# Reshaping a minibinder against an Ardenticatenales histidine kinase

The binder covers a helical stretch and nearby loops of a histidine kinase from an Ardenticatenales bacterium, a surface that mixes hydrophobic and charged side chains. The target sequence, possibly one domain of the protein, is: MTEPHRATILVVEDNADNMFVVIELISRMPSVHFVDGYVTGRELFRMIESRPTLIPELILLDIQIPGEDGYMVLKRIRLEPRLAQTRVVALTANVMPQDIEKARLAGFDGFIGKPISFHRFPEQIDRILQGESVWESR

The starting minibinder has 67 residues: RKGRPYPTKSQYMTMKQLLDEFADYLKKEGPTKKTLKNYNFFLDIFLDVQPDYIEGSKIRKKYGLPD

Here is the predicted structure of the unmutated complex.
Amino acid sequence: MTEPHRATILVVEDNADNMFVVIELISRMPSVHFVDGYVTGRELFRMIESRPTLIPELILLDIQIPGEDGYMVLKRIRLEPRLAQTRVVALTANVMPQDIEKARLAGFDGFIGKPISFHRFPEQIDRILQGESVWESR
Amino acid sequence: RKGRPYPTKSQYMTMKQLLDEFADYLKKEGPTKKTLKNYNFFLDIFLDVQPDYIEGSKIRKKYGLPD
């Protein structure tokens, strides 16, 4: 018997306006059980360490966080055994083809450009949660 | 708002801009049953923070959307 699965999503975003929009949208999606946001990768890891049973299905990670290298945050996520199945999707304003290719080569599971699109973003998230590889500049 | 803090003016204006973009998308691409349902979903979110947003009501009337 298959039970409905509702996802835990974590968001790393330093811009308060973008964070508000993303959290308000995701928190109201039927496919989502829990969503929370962190201004830095350091804050994300503090929370992960403080809650050893929390295993998110998805981390939306802004590569362009001041004072942090988003690619190093990704590498640190990949070193966490309990996050081995966690998808990490870039959420970033740099959407040139070379930026997208760099993210792909670094091992991101997907890419969504900012600003998000209201008519596409909830479907983009649901496709990712269903296992689809989403690589879209917006 | 179920105890959630109200957004700052900057946050509200950011959400309004994206909602207006979606409204423009409906005009340009023509609405479908799916896109209207999605629009109404986001309008409900926005009305939690700006209940007197009159443009949303006009779009609901134009396309026969429920409140």
């Amino acid at each position: 018997m298959t039970e409905p699965h509702r996802a835990t999503i974590l968001v790393v975003e330093d811009n308060a306006d973008n964070m508000f929009v993303v959290i308000e949208l995701i928190s109201r999606m039927p496919s989502v059980h829990f969503v929370d946001g962190y201004v830095t990768g350091r804050e994300l890891f503090r929370m992960i360490e403080s809650r050893p049973t929390l295993i998110p299905e998805l981390i939306l990670l802004d590569i362009q966080i001041p004072g942090e290298d988003g690619y190093m945050v990704l590498k640190r996520i990949r070193l966490e055994p309990r996050l081995a199945q966690t998808r990490v999707v870039a959420l970033t304003a740099n959407v040139m083809p070379q930026d997208i290719e760099k993210a792909r080569l670094a091992g991101f599971d997907g890419f969504i450009g900012k600003p998000i699109s209201f008519h596409r973003f909830p479907e983009q998230i649901d496709r990712i949660l269903q296992g689809e590889s989403v690589w879209e500049s917006r | 708002r179920k105890g959630r803090p109200y957004p700052t003016k900057s946050q509200y204006m950011t959400m309004k801009q994206l909602l207006d973009e979606f409204a423009d998308y409906l005009k340009k691409e023509g609405p479908t049953k799916k896109t209207l349902k999605n629009y109404n979903f986001f309008l409900d979110i926005f009305l939690d923070v700006q209940p007197d947003y009159i443009e949303g009501s006009k779009i609901r009337k134009k396309y026969g959307l429920p409140d």

Every structure and outcome here is a computed prediction, not a measurement. Each mutant is compared with the baseline, the best design so far. The first baseline is the starting design, which has no reliable placement on the target.

## F22Y, F41W and F42H

With F22Y in the binder's first helix and F41W and F42H in its second, predicted affinity is lower. All three keep an aromatic ring while adding hydrogen-bonding capacity, but neither design docks convincingly, so contacts cannot explain the loss.

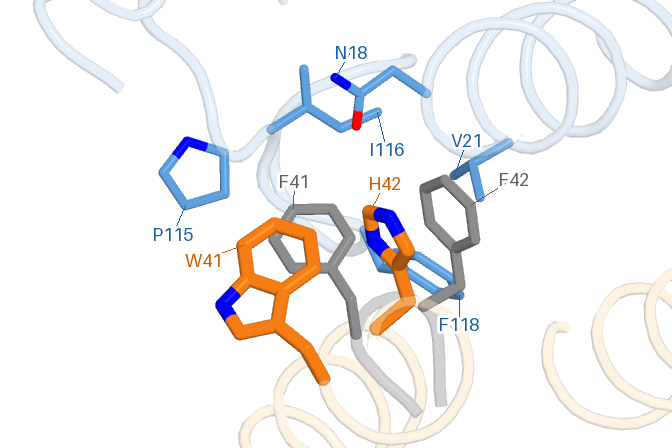
F42H and F41W near target V21, I116 and F118, with the old binder laid onto the new pose; old side chains are gray, new ones orange and target residues blue. These views use one predicted model apiece and draw its polar contacts as dashes; the text goes by what most predictions agree on, which may be fewer bonds.

## L19M and N38H

Pairing L19M in the first helix with N38H in the second also underperforms in silico. A more flexible hydrophobe and a new imidazole leave the binder's placement unresolved, and the starting design remains the baseline.

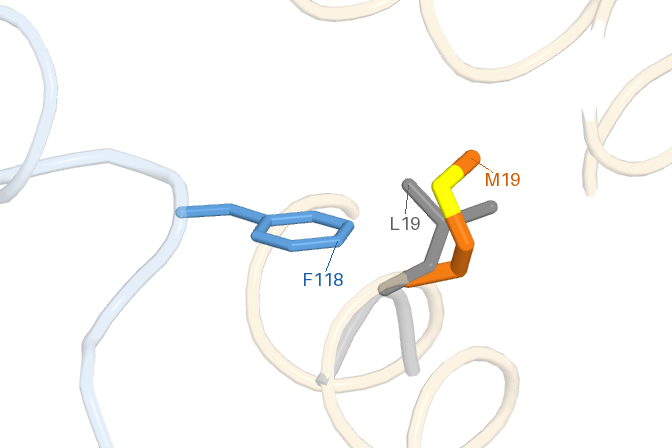
L19M beside target F118.

## Q17K, F22Y, F41W and D48E

The mutant carrying Q17K, F22Y, F41W and D48E is superior by the score and becomes the baseline. A defined interface now appears. Binder Y22 lies against target F118 and H119, while W41 rests on target R28 and E48 forms a salt bridge with it. Binder K17 has no consistent partner.

An indole and a carboxylate both suit arginine, but no single change can take the credit. F22Y and F41W were also in the first mutant, so their company evidently matters.

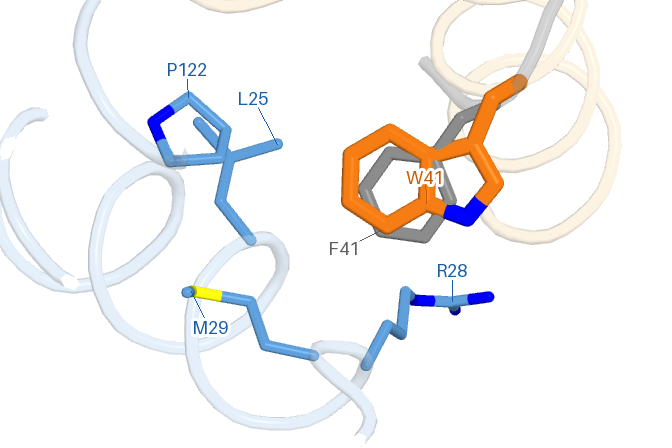
F41W with target L25, R28, M29 and P122.

## Y22I

Y22I alone makes predicted affinity much lower. The tyrosine ring lay against target F118 and H119, and with isoleucine the binding mode becomes uncertain. A short, branched side chain probably cannot cover those two rings as well.

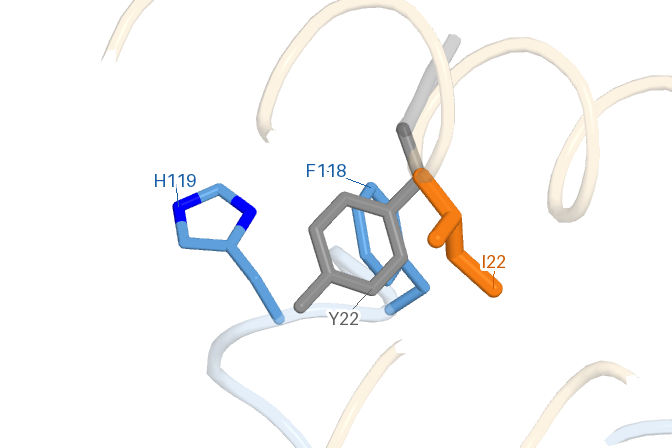
Y22I beside target F118 and H119.

## E48R

Reversing a charge with E48R gives a mutant that is inferior by the score. The salt bridge partner of target R28 is now another arginine, and no dependable pose remains. Lost attraction and added repulsion are the likely causes.

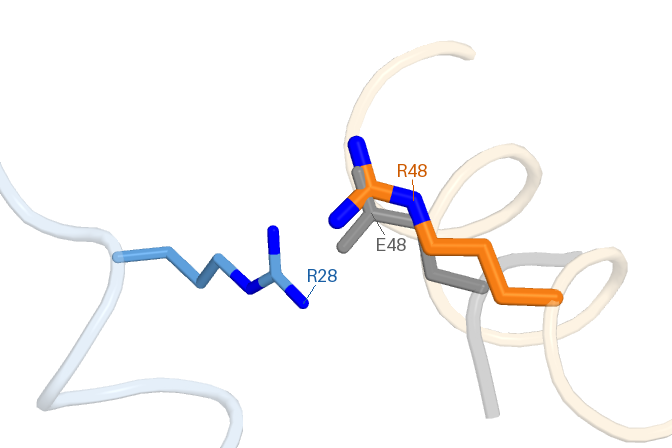
E48R and target R28.

## M15Q, L18F and E48I

Together, M15Q, L18F and E48I underperform badly in silico. In the baseline, binder M15 touches target F20, V21, E24 and F118, and L18 sits against V21 and F118. The mutant puts an amide and a bulkier ring into this largely hydrophobic patch, gives up the salt bridge to target R28, and no longer docks reliably. Any of the three could contribute.

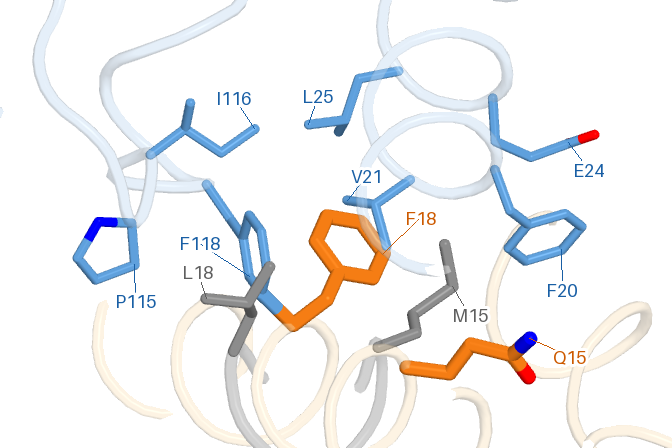
L18F and M15Q near target F20, V21, E24 and F118.

## R4H, S10T and F42D

Predicted affinity is far lower with R4H, S10T and F42D, and the pose is uncertain. Binder R4, in a loop, paired with target E24 despite the nearby positive charge of R28, and S10 hydrogen-bonded to target D17. Binder F42 lay against target L25, F118 and P122. Burying an aspartate there looks costly, although the mostly neutral histidine may also forfeit a salt bridge.

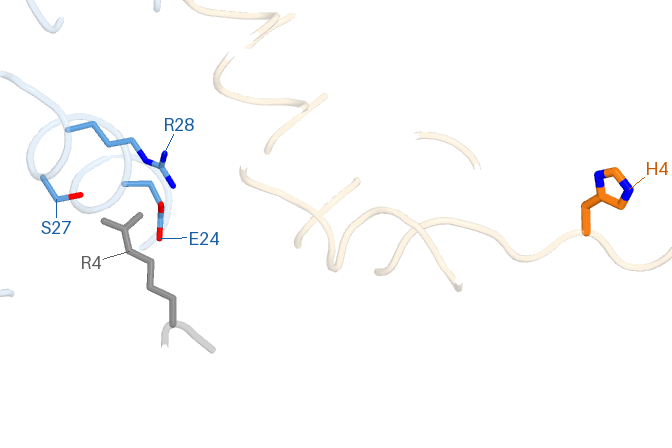
R4H near target E24, S27 and R28, with the mutant laid onto the earlier design's pose.

## L19A and F42S

The L19A and F42S mutant is markedly inferior by the score. Both original side chains touched target F118, with F42 also reaching L25 and P122. Shrinking them presumably leaves this hydrophobic surface poorly covered, consistent with the loss of a defined pose.

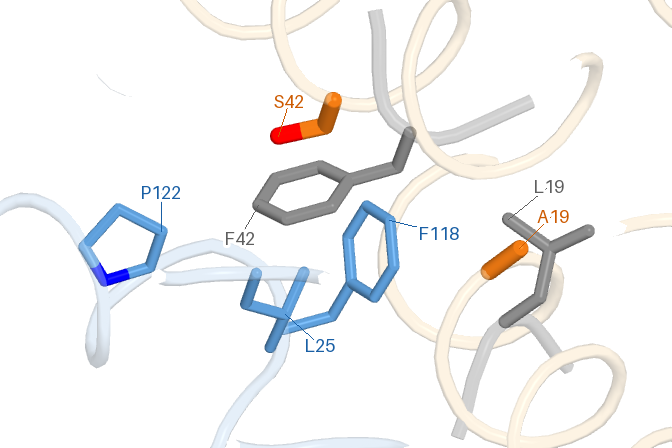
F42S and L19A around target L25, F118 and P122.

## M15I and E21V

Combining M15I with E21V leaves predicted affinity much lower. Isoleucine keeps position 15 hydrophobic but branches near the backbone and lacks methionine's reach. Valine cannot reproduce the salt bridge from binder E21 to target R138. Either could explain why the mutant finds no clear placement.

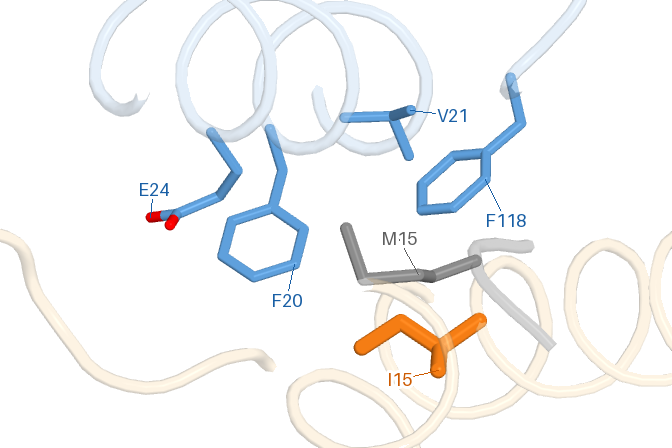
M15I among target F20, V21, E24 and F118.

## P7D

On its own, P7D underperforms by a wide margin in silico. The binder's proline sits in a loop and rests on target F20, and without it the docking is unreliable. Aspartate is a poor partner for a phenyl ring and may also loosen the loop.

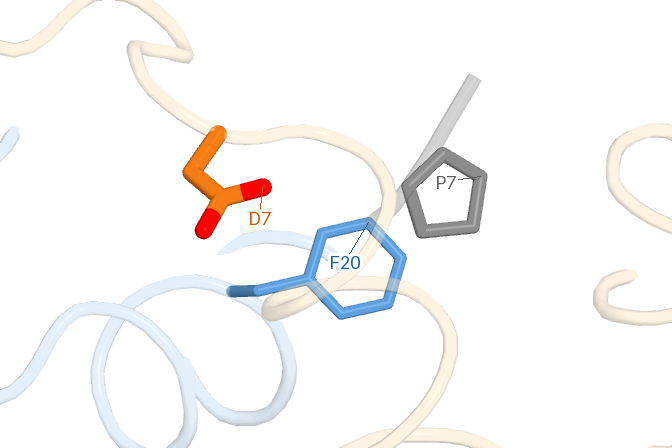
P7D beside target F20, with the mutant laid onto the earlier design's pose.

## L18K, Y22K, F42V and I45V

With L18K, Y22K, F42V and I45V, the design is far inferior by the score. Lysines replace two side chains that lay on target F118, while valines shorten the reach toward target L25, F118 and P122 from position 42 and toward R28 from position 45. No convincing pose survives, plausibly because so much nonpolar contact goes at once.

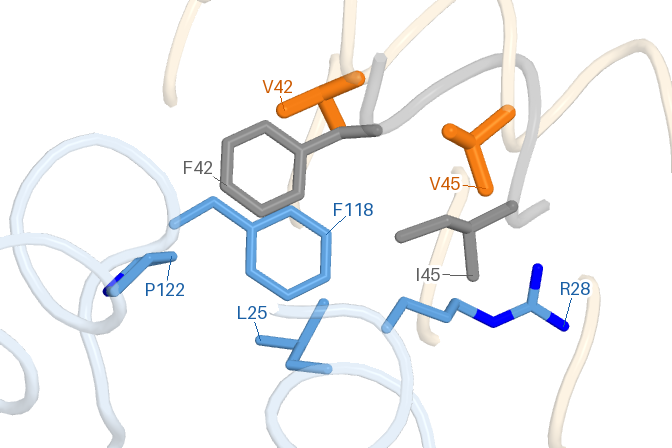
F42V and I45V near target L25, R28, F118 and P122, with the mutant laid onto the earlier design's pose.

## M15Q

Taken alone, M15Q gives much lower predicted affinity. This change is therefore enough to unsettle the pose without L18F or E48I. Glutamine is about as long as methionine, so polarity is the likely problem next to target F20, V21 and F118.

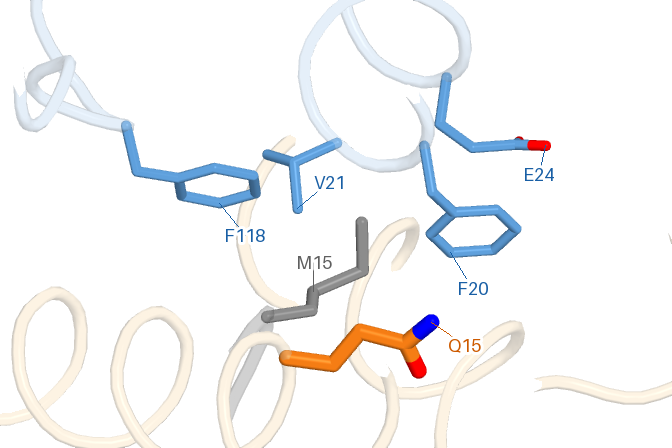
M15Q with target F20, V21, E24 and F118.

## M13E, Y39F and F42H

The mutant with M13E, Y39F and F42H strongly outperforms the baseline in silico and replaces it. Binder H42 keeps phenylalanine's contacts with target L25, F118 and P122 and adds a hydrogen bond to the F118 backbone. Binder W41 also gains contact with P122.

Positions 13 and 39 have no lasting target contact before or after, so histidine is the tempting explanation. It is not isolated, though, and F42H was also part of the unsuccessful first mutant.

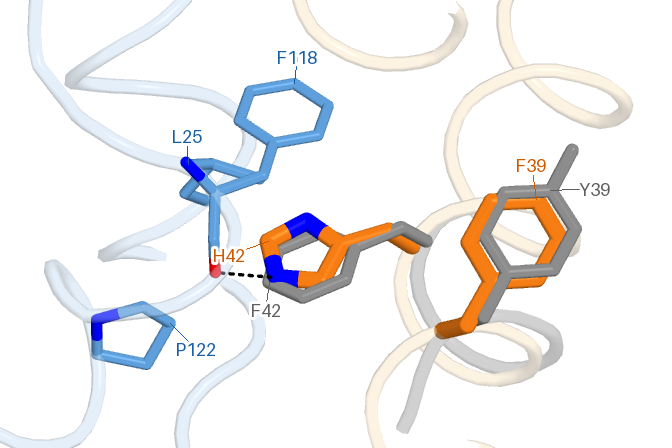
F42H and Y39F, with target L25, F118 and P122.

## L43K and P51K

Adding L43K and P51K, both in the second helix, makes predicted affinity far higher, and this mutant becomes the baseline. Neither position steadily touches the target in either design. Binder Q11 actually loses a backbone hydrogen bond to target D17, and M15 loses contact with target E24. The contacts do not explain the gain; perhaps the lysines favor the binder's own helix or suit its exposed surface.

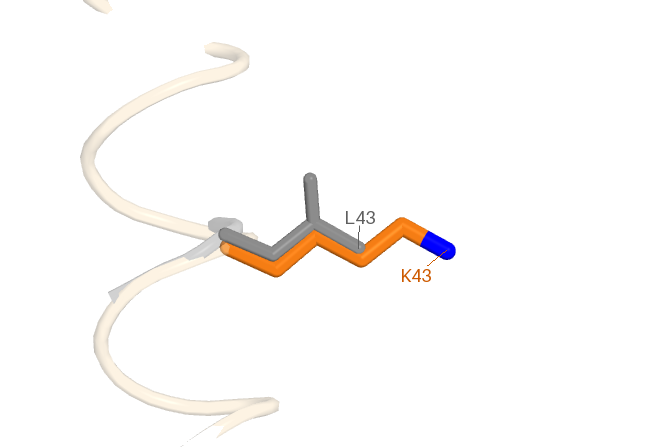
L43K, with no target residue close enough to be drawn.

## Q11A and W41F

Q11A with W41F proves far inferior by the score. Alanine keeps contact with target F20 and makes a backbone hydrogen bond to D17, but loses glutamine's bond to the target A16 backbone. Where tryptophan spanned target L25, R28, M29 and P122, phenylalanine reaches only R28.

Binder T14 also slips off target D17 and V21, and H42 off L25. A new hydrogen bond from binder N38 to the target H119 backbone apparently cannot compensate.

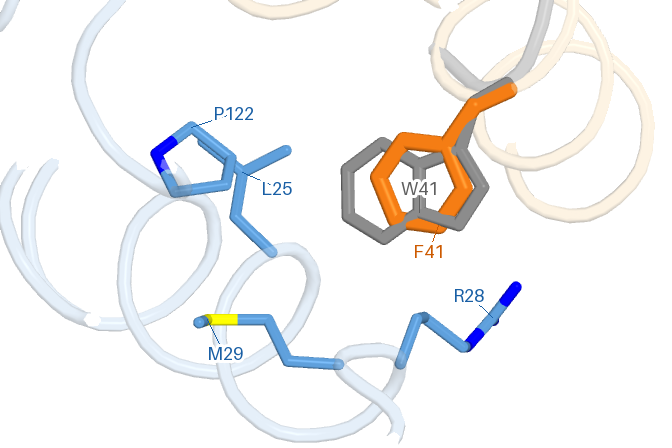
W41F beside target L25, R28, M29 and P122.

## Y22F, K34E, W41F and H42F

The combination of Y22F, K34E, W41F and H42F underperforms heavily in silico. Binder F22 still lies on target F118 and H119, and position 34 stays clear of the target. Position 41 again retains only target R28, position 42 keeps its packing but loses the hydrogen bond to F118, and binder V49 leaves target E24. The losses at 41 and 42 are plausible causes, though neither is tested alone.

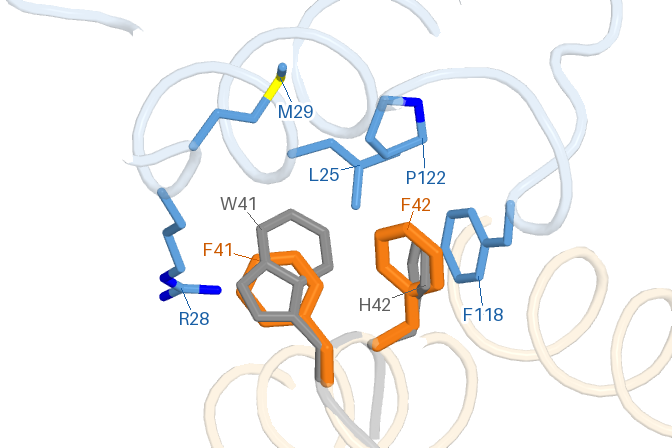
H42F and W41F with target L25, R28, M29, F118 and P122.

## T14E, Y22E and H42F

For T14E, Y22E and H42F, predicted affinity is much lower. Binder E14 still touches target D17 and V21, but brings one negative charge up against another. Binder E22 keeps contact with target F118 and H119 and even hydrogen-bonds to H119, yet offers no ring. Binder F42 loses both the backbone hydrogen bond and contact with target P122. Keeping similar neighbors is apparently not enough when the chemistry changes.

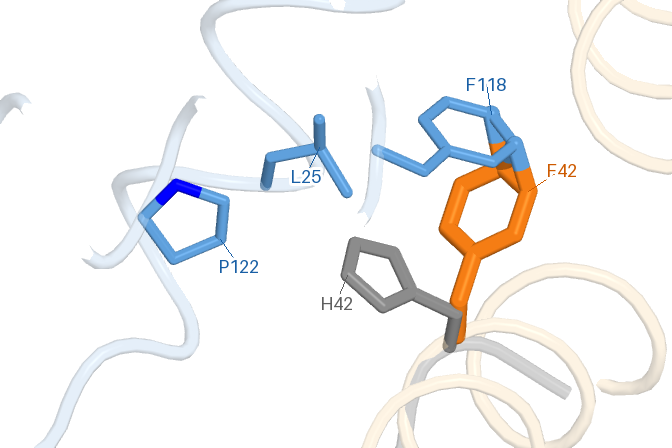
H42F against target L25, F118 and P122.

## M15F

The single change M15F is superior by the score and is kept. Methionine touched target F20, V21 and F118; phenylalanine trades F20 for L25 and holds the other two. Binder Q11 also regains its backbone hydrogen bond to target D17. Given the result with glutamine, a large nonpolar side chain seems to fill this site best.

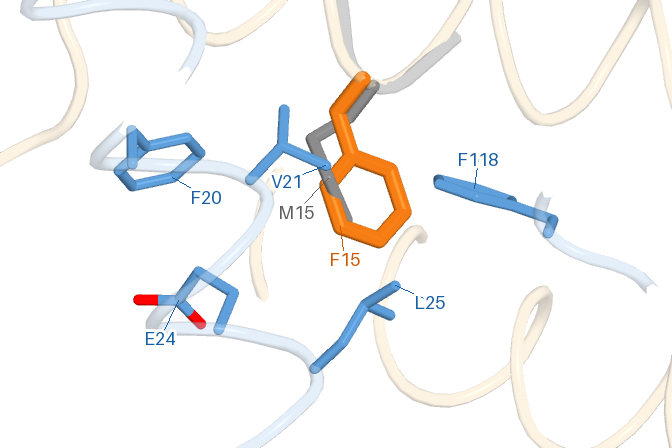
M15F among target F20, V21, E24, L25 and F118.

## What this target wants

The M15F mutant is the best design overall, with a confidently modelled interface and far higher predicted affinity than the start. It carries M13E, M15F, Q17K, F22Y, Y39F, F41W, F42H, L43K, D48E and P51K.

Its sequence is: RKGRPYPTKSQYETFKKLLDEYADYLKKEGPTKKTLKNFNWHKDIFLEVQKDYIEGSKIRKKYGLPD

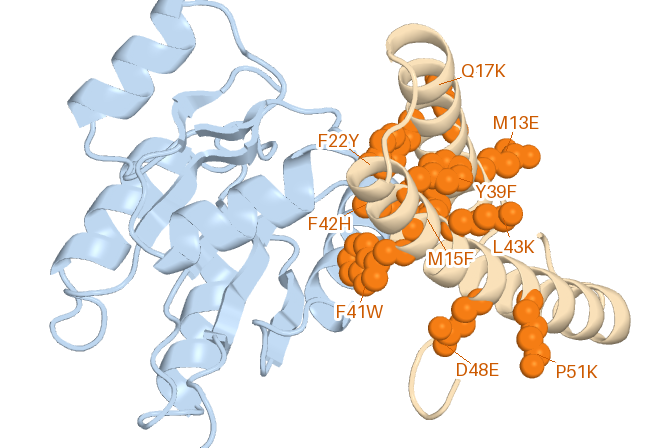
The final complex, with the target pale blue, the binder pale orange and side chains that differ from the start as orange spheres.

The predictions favor covering target V21, L25 and F118 with substantial hydrophobic side chains: phenylalanine at binder position 15, leucines at 18 and 19, and tyrosine at 22, which also meets target H119. In the second helix they favor a broad tryptophan at 41 and a histidine at 42 that both packs and hydrogen-bonds to the target F118 backbone. Binder P7 covers target F20.

Around this core, the favored design matches charges, with binder E48 against target R28, E21 against R138, and R1 and R4 against E24. Binder S10 and Q11 supply hydrogen bonds to target D17 and A16. Single changes give the firmest evidence, at positions 7, 15, 22 and 48; the other preferences come from combinations or modelled contacts.

The predictions argue against a polar residue at 15, an aspartate at 7, losing the ring at 22 and a positive charge at 48. Less directly, they also disfavor smaller side chains at 41 and 42.